Q: The target is a STAS/SEC14 domain-containing protein from Hymenobacter, possibly a single domain of it: MLLTLCNIRAQFAPELGLLRFQWSAAPTGRPRFQRSMSSVAQLVEQGDVAAVILDLHGLPSLGLDEQLWLAANWLSRVSVRAIEQVALVIPTDNMYNQMVVESLIRAGRHFIHYEIQFFSNAAGALDWLVGEQNPAAQLALEQEWQPCPAALPQLHD

The starting design is an 82-residue minibinder: MSKKEKLREAAIDLLNDRIAKLSEATGANHSDKELKAFWKKVKKELKKLAKEHGFGTTKKELLKAFGDDPNYFLVLSTMLSN

Predicted complex (target, then binder):
Amino acid sequence: MLLTLCNIRAQFAPELGLLRFQWSAAPTGRPRFQRSMSSVAQLVEQGDVAAVILDLHGLPSLGLDEQLWLAANWLSRVSVRAIEQVALVIPTDNMYNQMVVESLIRAGRHFIHYEIQFFSNAAGALDWLVGEQNPAAQLALEQEWQPCPAALPQLHD
Amino acid sequence: MSKKEKLREAAIDLLNDRIAKLSEATGANHSDKELKAFWKKVKKELKKLAKEHGFGTTKKELLKAFGDDPNYFLVLSTMLSN
């Protein structure tokens, strides 16, 4: 199912233990950034999540305050015991955020008990986490994630 | 291991340990004021560690010690903060 978590679009598939996140809009400031990321952490803490796709497309450059907040408040919170695999989707045009994420992983390694792999797109991440074992489920997840046509059917009923 | 590699591993270990202890002590809900105080303390500890390993702590020296490897970017950013 699809969820909106402040500035983040989430796809939650509890039958697969899968959670996918992508920024839908840039946050308007540090409080909004923190609320968006905290909403992700809350969903992970409450859900039975074994696999995460964290898609960094649309994420603005992470300044020092965001880096320090993520390291101190967020990384430990989201690193729940049930998580086994994390796919990081990193935009090819944002080497700065890639460096920040790699440094956060290194600095926060105490919390990281799961396997991390890096991908250039969400399709590769889905192939790794779902498609090798269940290609039909991957197709369903990709179809759900795609934007629907404009909401003419919703307006009629 | 080289002197630089020993410092790098010690710095990352220190950073990881302090972040882990912060999360254990109060969970993951620190105010901006608490975070500023925490990182100020970590900055001071990292600079002391660099000196103990025989490295200076000017911007030029810190860039030389940590600036060529993304794995140490947070260490470098913390030490150069404010």

Where does it sit?

A: Against target helices that mix nonpolar side chains with polar groups and arginines. Every structure and binding effect discussed here is computed rather than measured.

Q: Binder Asn16 touches target Ala107 and hydrogen-bonds to its backbone, while Ser77 grazes target Leu64 and Gln67. Is the Asn16→Ala/Ser77→Asn mutant a stronger or weaker binder than the start?

A: Much stronger, as predicted, so it becomes the working design, the baseline for further swaps. Ala16 rests against target Ala107 and Arg109, and Asn77 meets target Leu64 and hydrogen-bonds to Gln67. Either swap could be responsible.

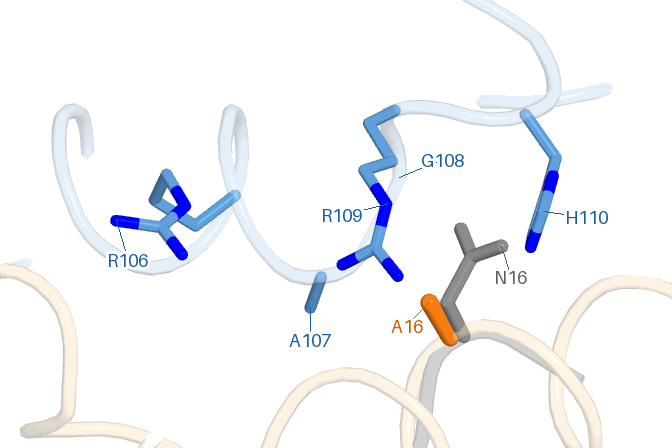
Asn16→Ala, with the old side chain gray, the new one orange and target residues Arg106 to His110 blue. Only one of the repeated predictions is pictured each time, with dashes for its possible hydrogen bonds; the text goes by what most predictions agree on, which may be fewer bonds.

Q: Binder Ile12 lies against target Arg106 and Ala107. Does Ile12→Leu make the association less stable?

A: No, computed stability is about the same, and Ile12 stays. Leucine keeps only the Arg106 contact, which apparently suffices.

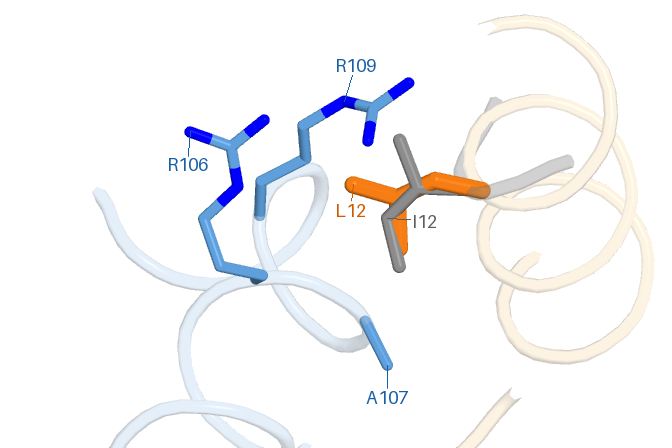
Ile12→Leu beside target Arg106, Ala107 and Arg109.

Q: Along with that isoleucine, take binder Ala20, which touches target His110 and Phe111. Weaker or stronger with Ile12→Gln/Ala20→Lys?

A: Neither, by prediction, so the pair is dropped. Gln12 keeps target Arg106 and Lys20 keeps His110, suggesting both positions can accommodate polar side chains.

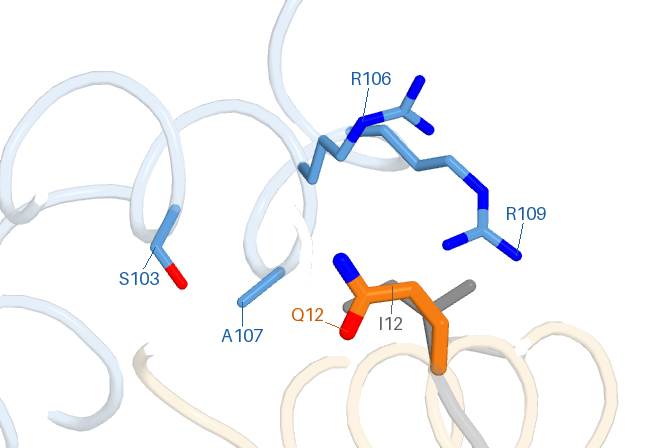
Ile12→Gln with target Ser103, Arg106, Ala107 and Arg109.

Q: Is Ile12→Arg, at the same spot by target Arg106 and Ala107, going to bind worse?

A: Yes, far worse in the model. Arg12 sits close to target Arg109, and binder Leu15 and Ile19 lose target Ala107. Since uncharged replacements are tolerated, repulsion between positive charges is the likely cause.

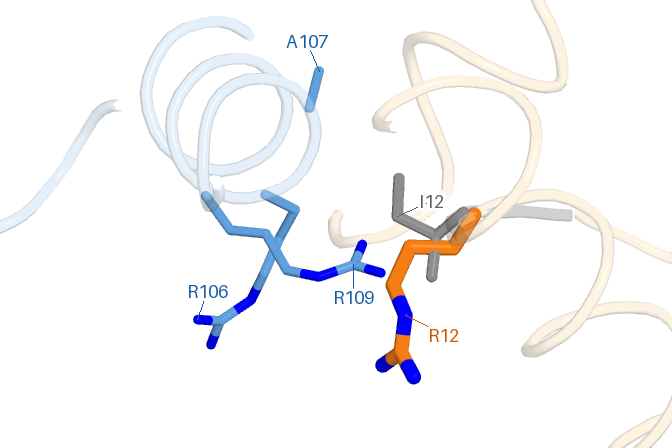
Ile12→Arg near target Arg106, Ala107 and Arg109.

Q: Binder Asp13 forms a salt bridge with target Arg109. Would Asp13→Leu hurt how the binder sticks?

A: Yes, it's predicted to hurt. Leucine only brushes Arg109 and cannot pair with its charge, which may matter in this working design.

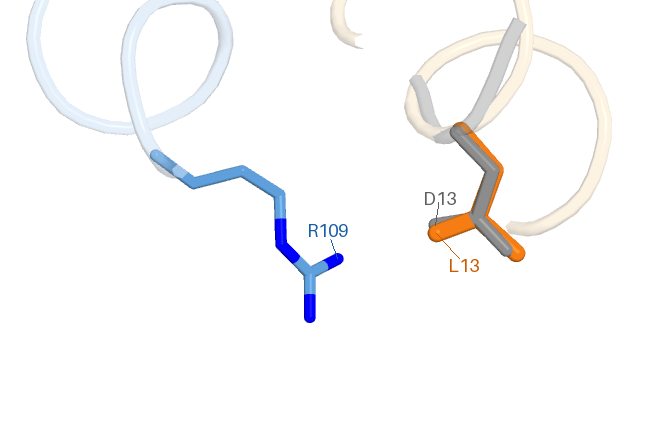
Asp13→Leu beside target Arg109.

Q: Binder Phe73 nestles against target Tyr96, Met99 and Val100, its backbone hydrogen-bonded to Ser103. Is Phe73→Lys stronger or weaker than the working design?

A: Predicted weaker. Lysine keeps those contacts, but a flexible, charged chain probably suits this nonpolar patch less than a phenyl ring does.

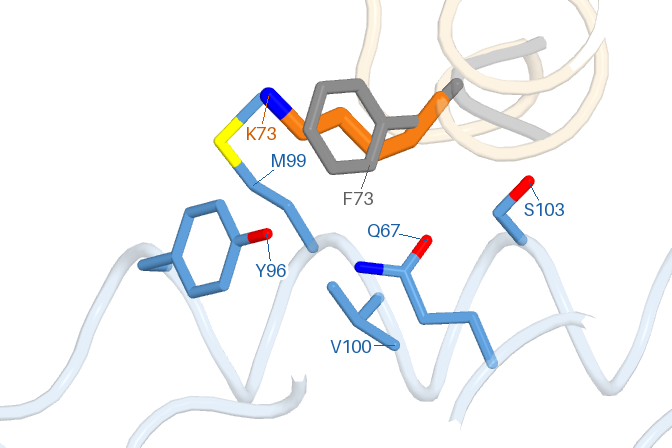
Phe73→Lys among target Tyr96, Met99, Val100 and Ser103.

Q: Binder Asp32 makes a salt bridge to target Arg30. Does Asp32→Arg destabilize the complex?

A: No, modelled stability hardly changes, and Asp32 stays. Arginine finds no lasting partner on the target, so this bridge seems dispensable.

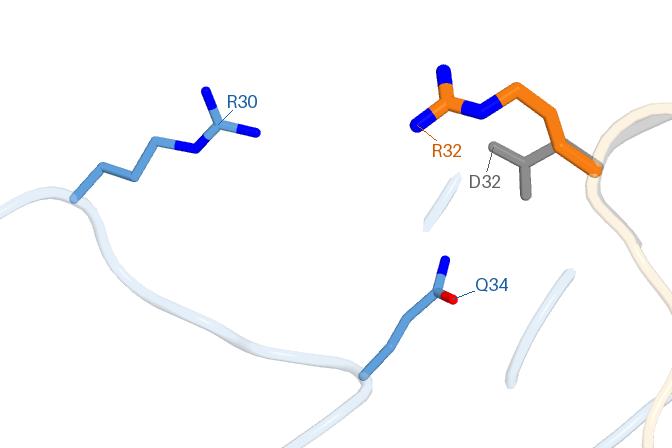
Asp32→Arg with target Arg30 and Gln34.

Q: Binder Ile19 contacts target Ala71, Ala107 and Phe111, and loop residue Pro70 meets target Met99 and Glu102. Weaker or stronger with Ile19→Met/Pro70→Ile?

A: Much weaker, the prediction says. Met19 loses Phe111, Ile70 touches target Met95 and Met99, and the backbone hydrogen bonds from binder Phe73 and Leu74 to target Ser103 vanish. The fit seems disturbed, though neither swap can be blamed alone.

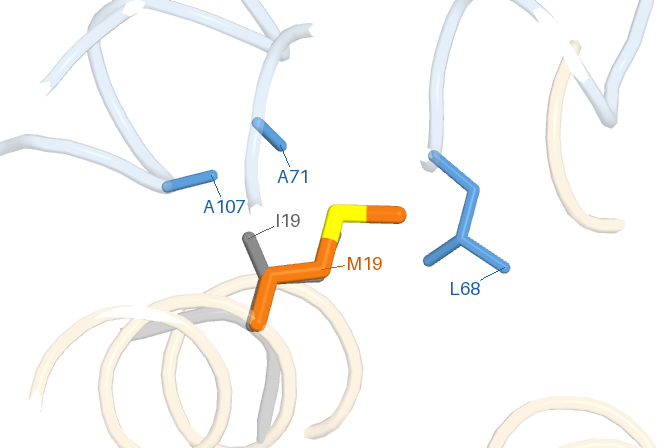
Ile19→Met near target Leu68, Ala71 and Ala107, with the old binder laid onto the new pose.

Q: Binder Leu74 has that bond to target Ser103, and Asn77 engages target Leu64 and Gln67. Is Leu74→Tyr/Asn77→Glu going to bind worse?

A: Yes, it's expected to be far worse. Tyr74 leans on target Gln67 and Ser103 without the backbone bond, while Glu77 loses the Gln67 hydrogen bond. Added bulk, added charge or both may be responsible.

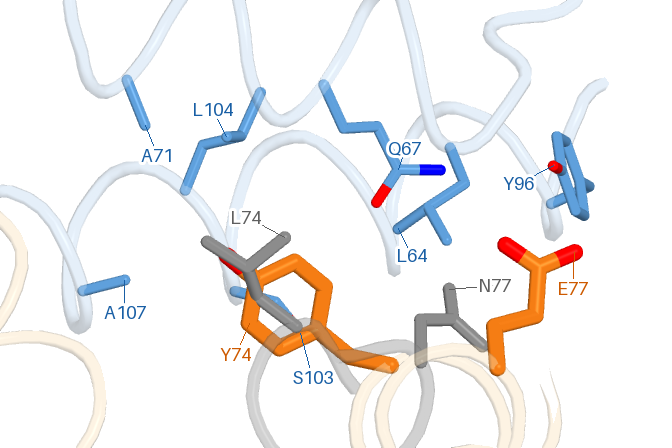
Leu74→Tyr/Asn77→Glu with target Leu64, Gln67, Tyr96 and Ser103.

Q: Ala28, in a binder loop, touches target Asn73 and Arg77. Would Ala28→Ser hurt binding?

A: No real effect is predicted, so alanine stays. Serine retains only Arg77, but is probably too small a change to matter.

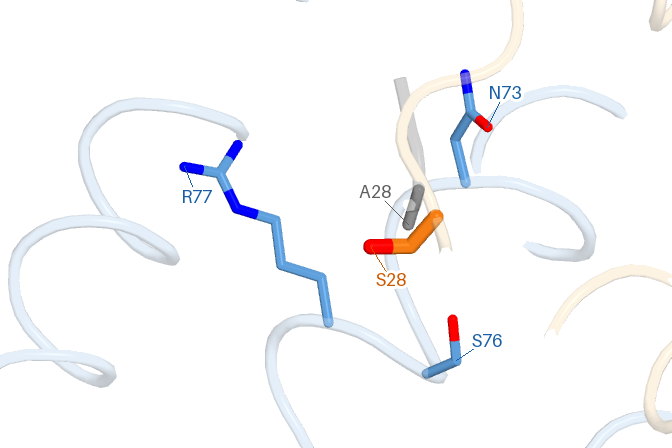
Ala28→Ser beside target Asn73, Ser76 and Arg77.

Q: Binder Asn77, in helix 4, touches target Leu64 and hydrogen-bonds to Gln67. Is the Asn77→Gln mutant stronger or weaker?

A: Stronger by prediction, and Gln77 joins the working design. Its partners are unchanged, so the contacts don't explain the gain; perhaps the longer chain positions its amide more comfortably.

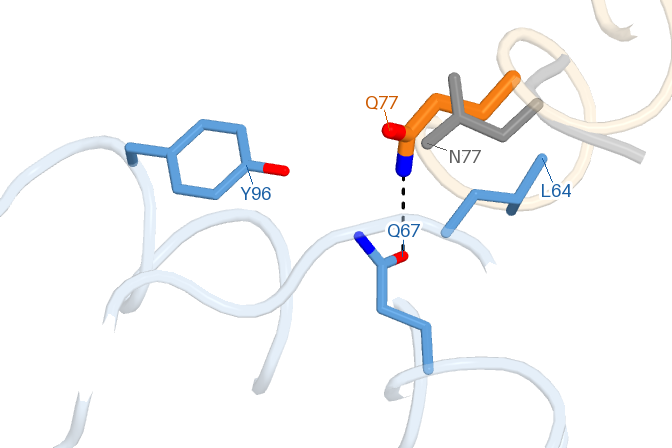
Asn77→Gln with target Leu64, Gln67 and Tyr96.

Q: Binder loop residue Tyr72 skims target Ser103 and Arg106. Does Tyr72→Thr make the association less stable?

A: No, computed stability is similar, and tyrosine stays. Threonine just grazes Ser103, suggesting the ring adds little to the interface.

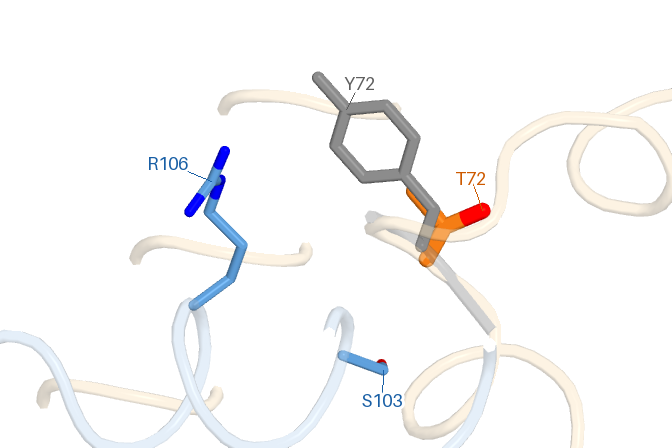
Tyr72→Thr near target Ser103 and Arg106.

Q: Binder Ile19, in helix 1, sits among target Ala71, Ala107 and Phe111. Weaker or stronger with Ile19→Lys?

A: Far weaker, by prediction. No reliable binding arrangement emerges, so lysine's contacts are unknown. Burying a charge in this nonpolar patch is plausibly too costly.

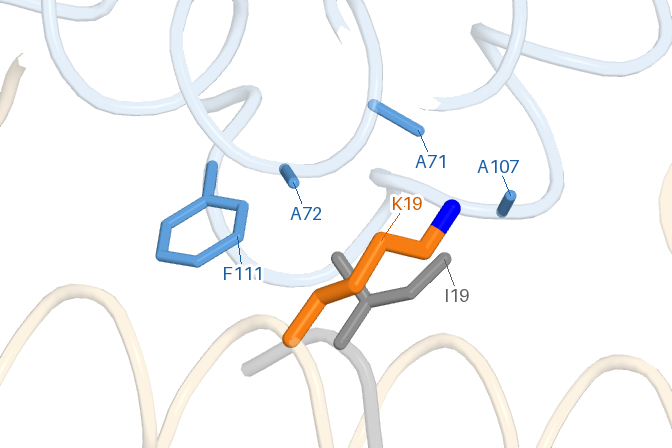
Ile19→Lys with target Ala71, Ala72, Ala107 and Phe111.

Q: Back to binder Phe73, on target Tyr96, Met99 and Val100. Is Phe73→Trp going to bind worse?

A: Yes, worse in the model. Tryptophan keeps the patch and hydrogen-bonds to target Gln67, but binder Gln77 loses its own bond to that residue. The larger ring may compete with its neighbour.

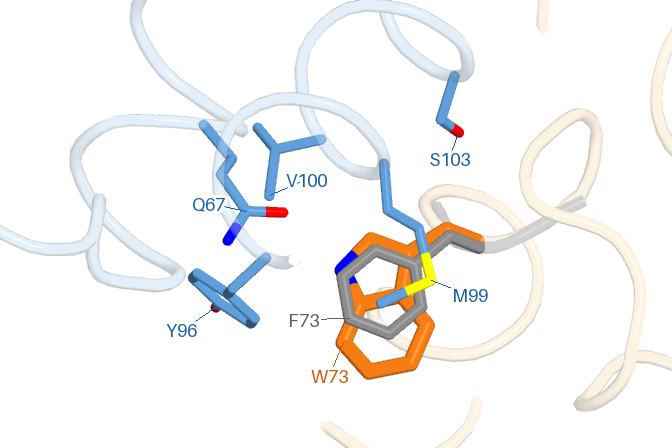
Phe73→Trp among target Gln67, Tyr96, Met99 and Val100.

Q: Binder Thr78, in helix 4, scarcely reaches target Leu68. Would Thr78→Ile hurt how the binder sticks?

A: No, it's predicted to help, and the working design takes it up. Isoleucine settles against Leu68, probably because an all-hydrocarbon side chain matches leucine better than one bearing a hydroxyl.

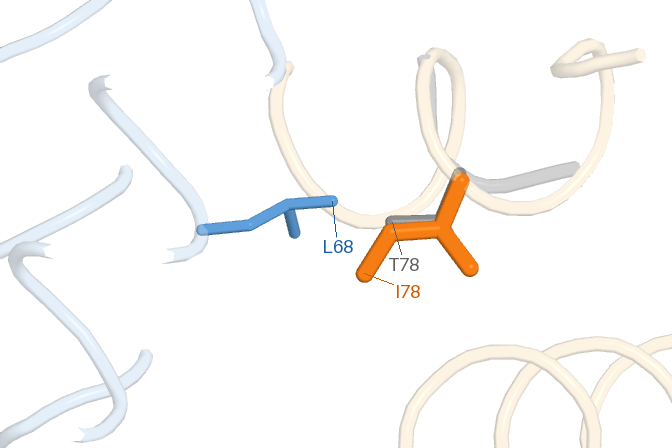
Thr78→Ile beside target Leu68.

Q: Binder Ala28 now touches target Asn73, and Pro70 touches target Met99. Is Ala28→Leu/Pro70→Ser stronger or weaker?

A: Neither; it's predicted on par and isn't kept. Leu28 only brushes Asn73, while Ser70 keeps Met99 and hydrogen-bonds to target Glu102. These loops may be tolerant, or the effects may cancel.

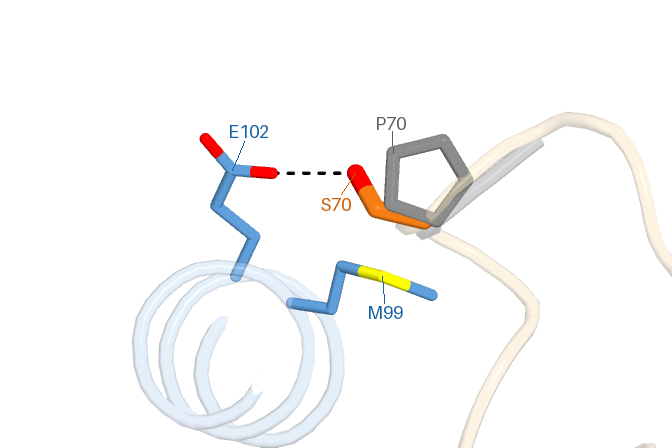
Pro70→Ser with target Met99 and Glu102.

Q: Binder Asp13 still pairs with target Arg109. Does Asp13→Leu destabilize the complex in the current working design?

A: No, this time computed stability is about the same, though Asp13 stays. Leucine again only grazes Arg109. The bridge's value seems to depend on the rest of the interface, which now includes binder Gln77 and Ile78.

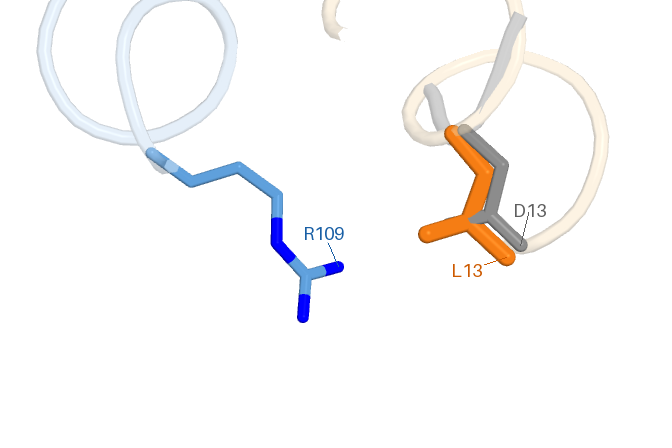
Asp13→Leu near target Arg109.

Q: Binder Ile19 meets target Ala71, Ala107 and Phe111, and Ala20 meets target His110 and Phe111. Weaker or stronger with Ile19→Trp/Ala20→Leu?

A: Much weaker in the prediction, with the binder seated differently. Trp19 spreads onto target Gln67, Leu68, Ser103 and Leu104, Leu20 keeps His110, and both lose Phe111. Together they are probably too bulky for the original fit.

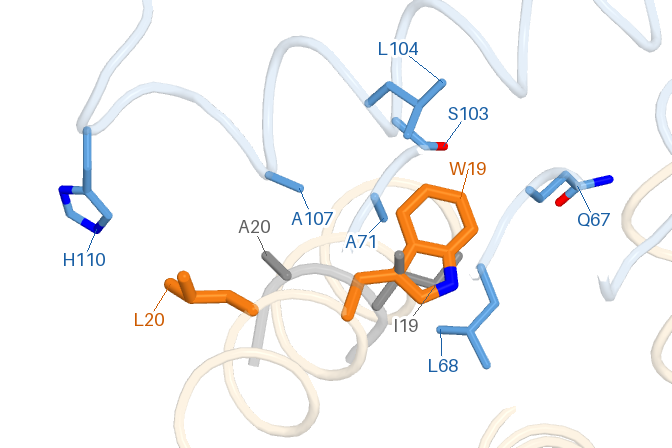
Ile19→Trp/Ala20→Leu with target Leu68, Ala71, Ala107 and His110, the old binder laid onto the new pose.

Q: Binder His30 touches target Asn73 and makes a backbone hydrogen bond to it, while Trp39, in helix 2, rests on target Leu68 and Ala71. Is His30→Ala/Trp39→Ala going to bind worse?

A: No, it's predicted to bind better, and both swaps are kept. Ala30 preserves the backbone bond, and Ala39 hardly reaches Leu68. Binder Leu35 now meets target Leu68, Ile12 regains target Ala107, and Ser23 hydrogen-bonds to target Ala72's backbone, though Gln77 loses target Leu64. Less bulk may let the binder settle better, but neither swap can be credited alone.

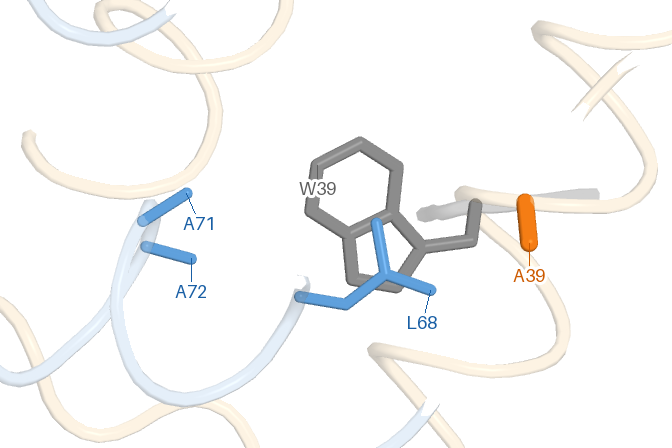
Trp39→Ala beside target Leu68, Ala71 and Ala72.

Q: Which design ranks best overall?

A: The one carrying Asn16→Ala/His30→Ala/Trp39→Ala/Ser77→Gln/Thr78→Ile. It is predicted to bind far better than the start, with a confidently modelled interface. Its sequence is: MSKKEKLREAAIDLLADRIAKLSEATGANASDKELKAFAKKVKKELKKLAKEHGFGTTKKELLKAFGDDPNYFLVLQIMLSN

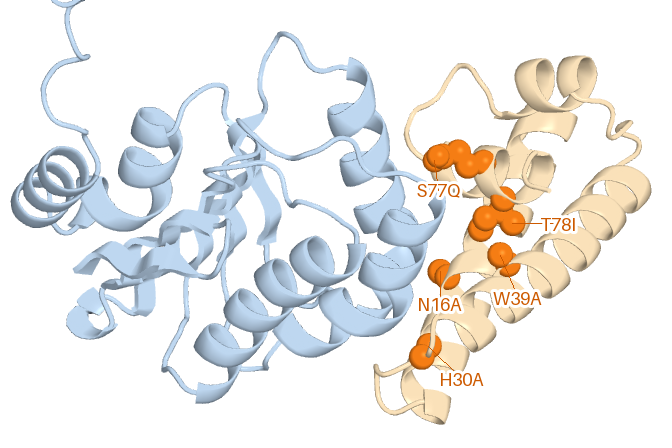
The whole final complex, target pale blue and binder pale orange, with side chains that differ from the start as orange spheres.

Q: What does this target want from a binder?

A: The predictions favor well-sized nonpolar side chains on its nonpolar patches: Ile19 against target Ala71, Ala107 and Phe111, Phe73 against target Tyr96, Met99 and Val100, and Ile78 against target Leu68. They also favor a neutral amide at binder position 77, preferably glutamine, bonded to target Gln67, and intact backbone bonds from binder Phe73 and Leu74 to target Ser103. Alanine suits binder positions 16, 30 and 39, though that evidence comes from paired swaps.

They disfavor arginine at binder position 12, lysine at 19, lysine or tryptophan at 73, and enlarging 19 and 20 together. Binder Asp13's salt bridge matters in some settings, while positions 28, 32 and 72 look forgiving.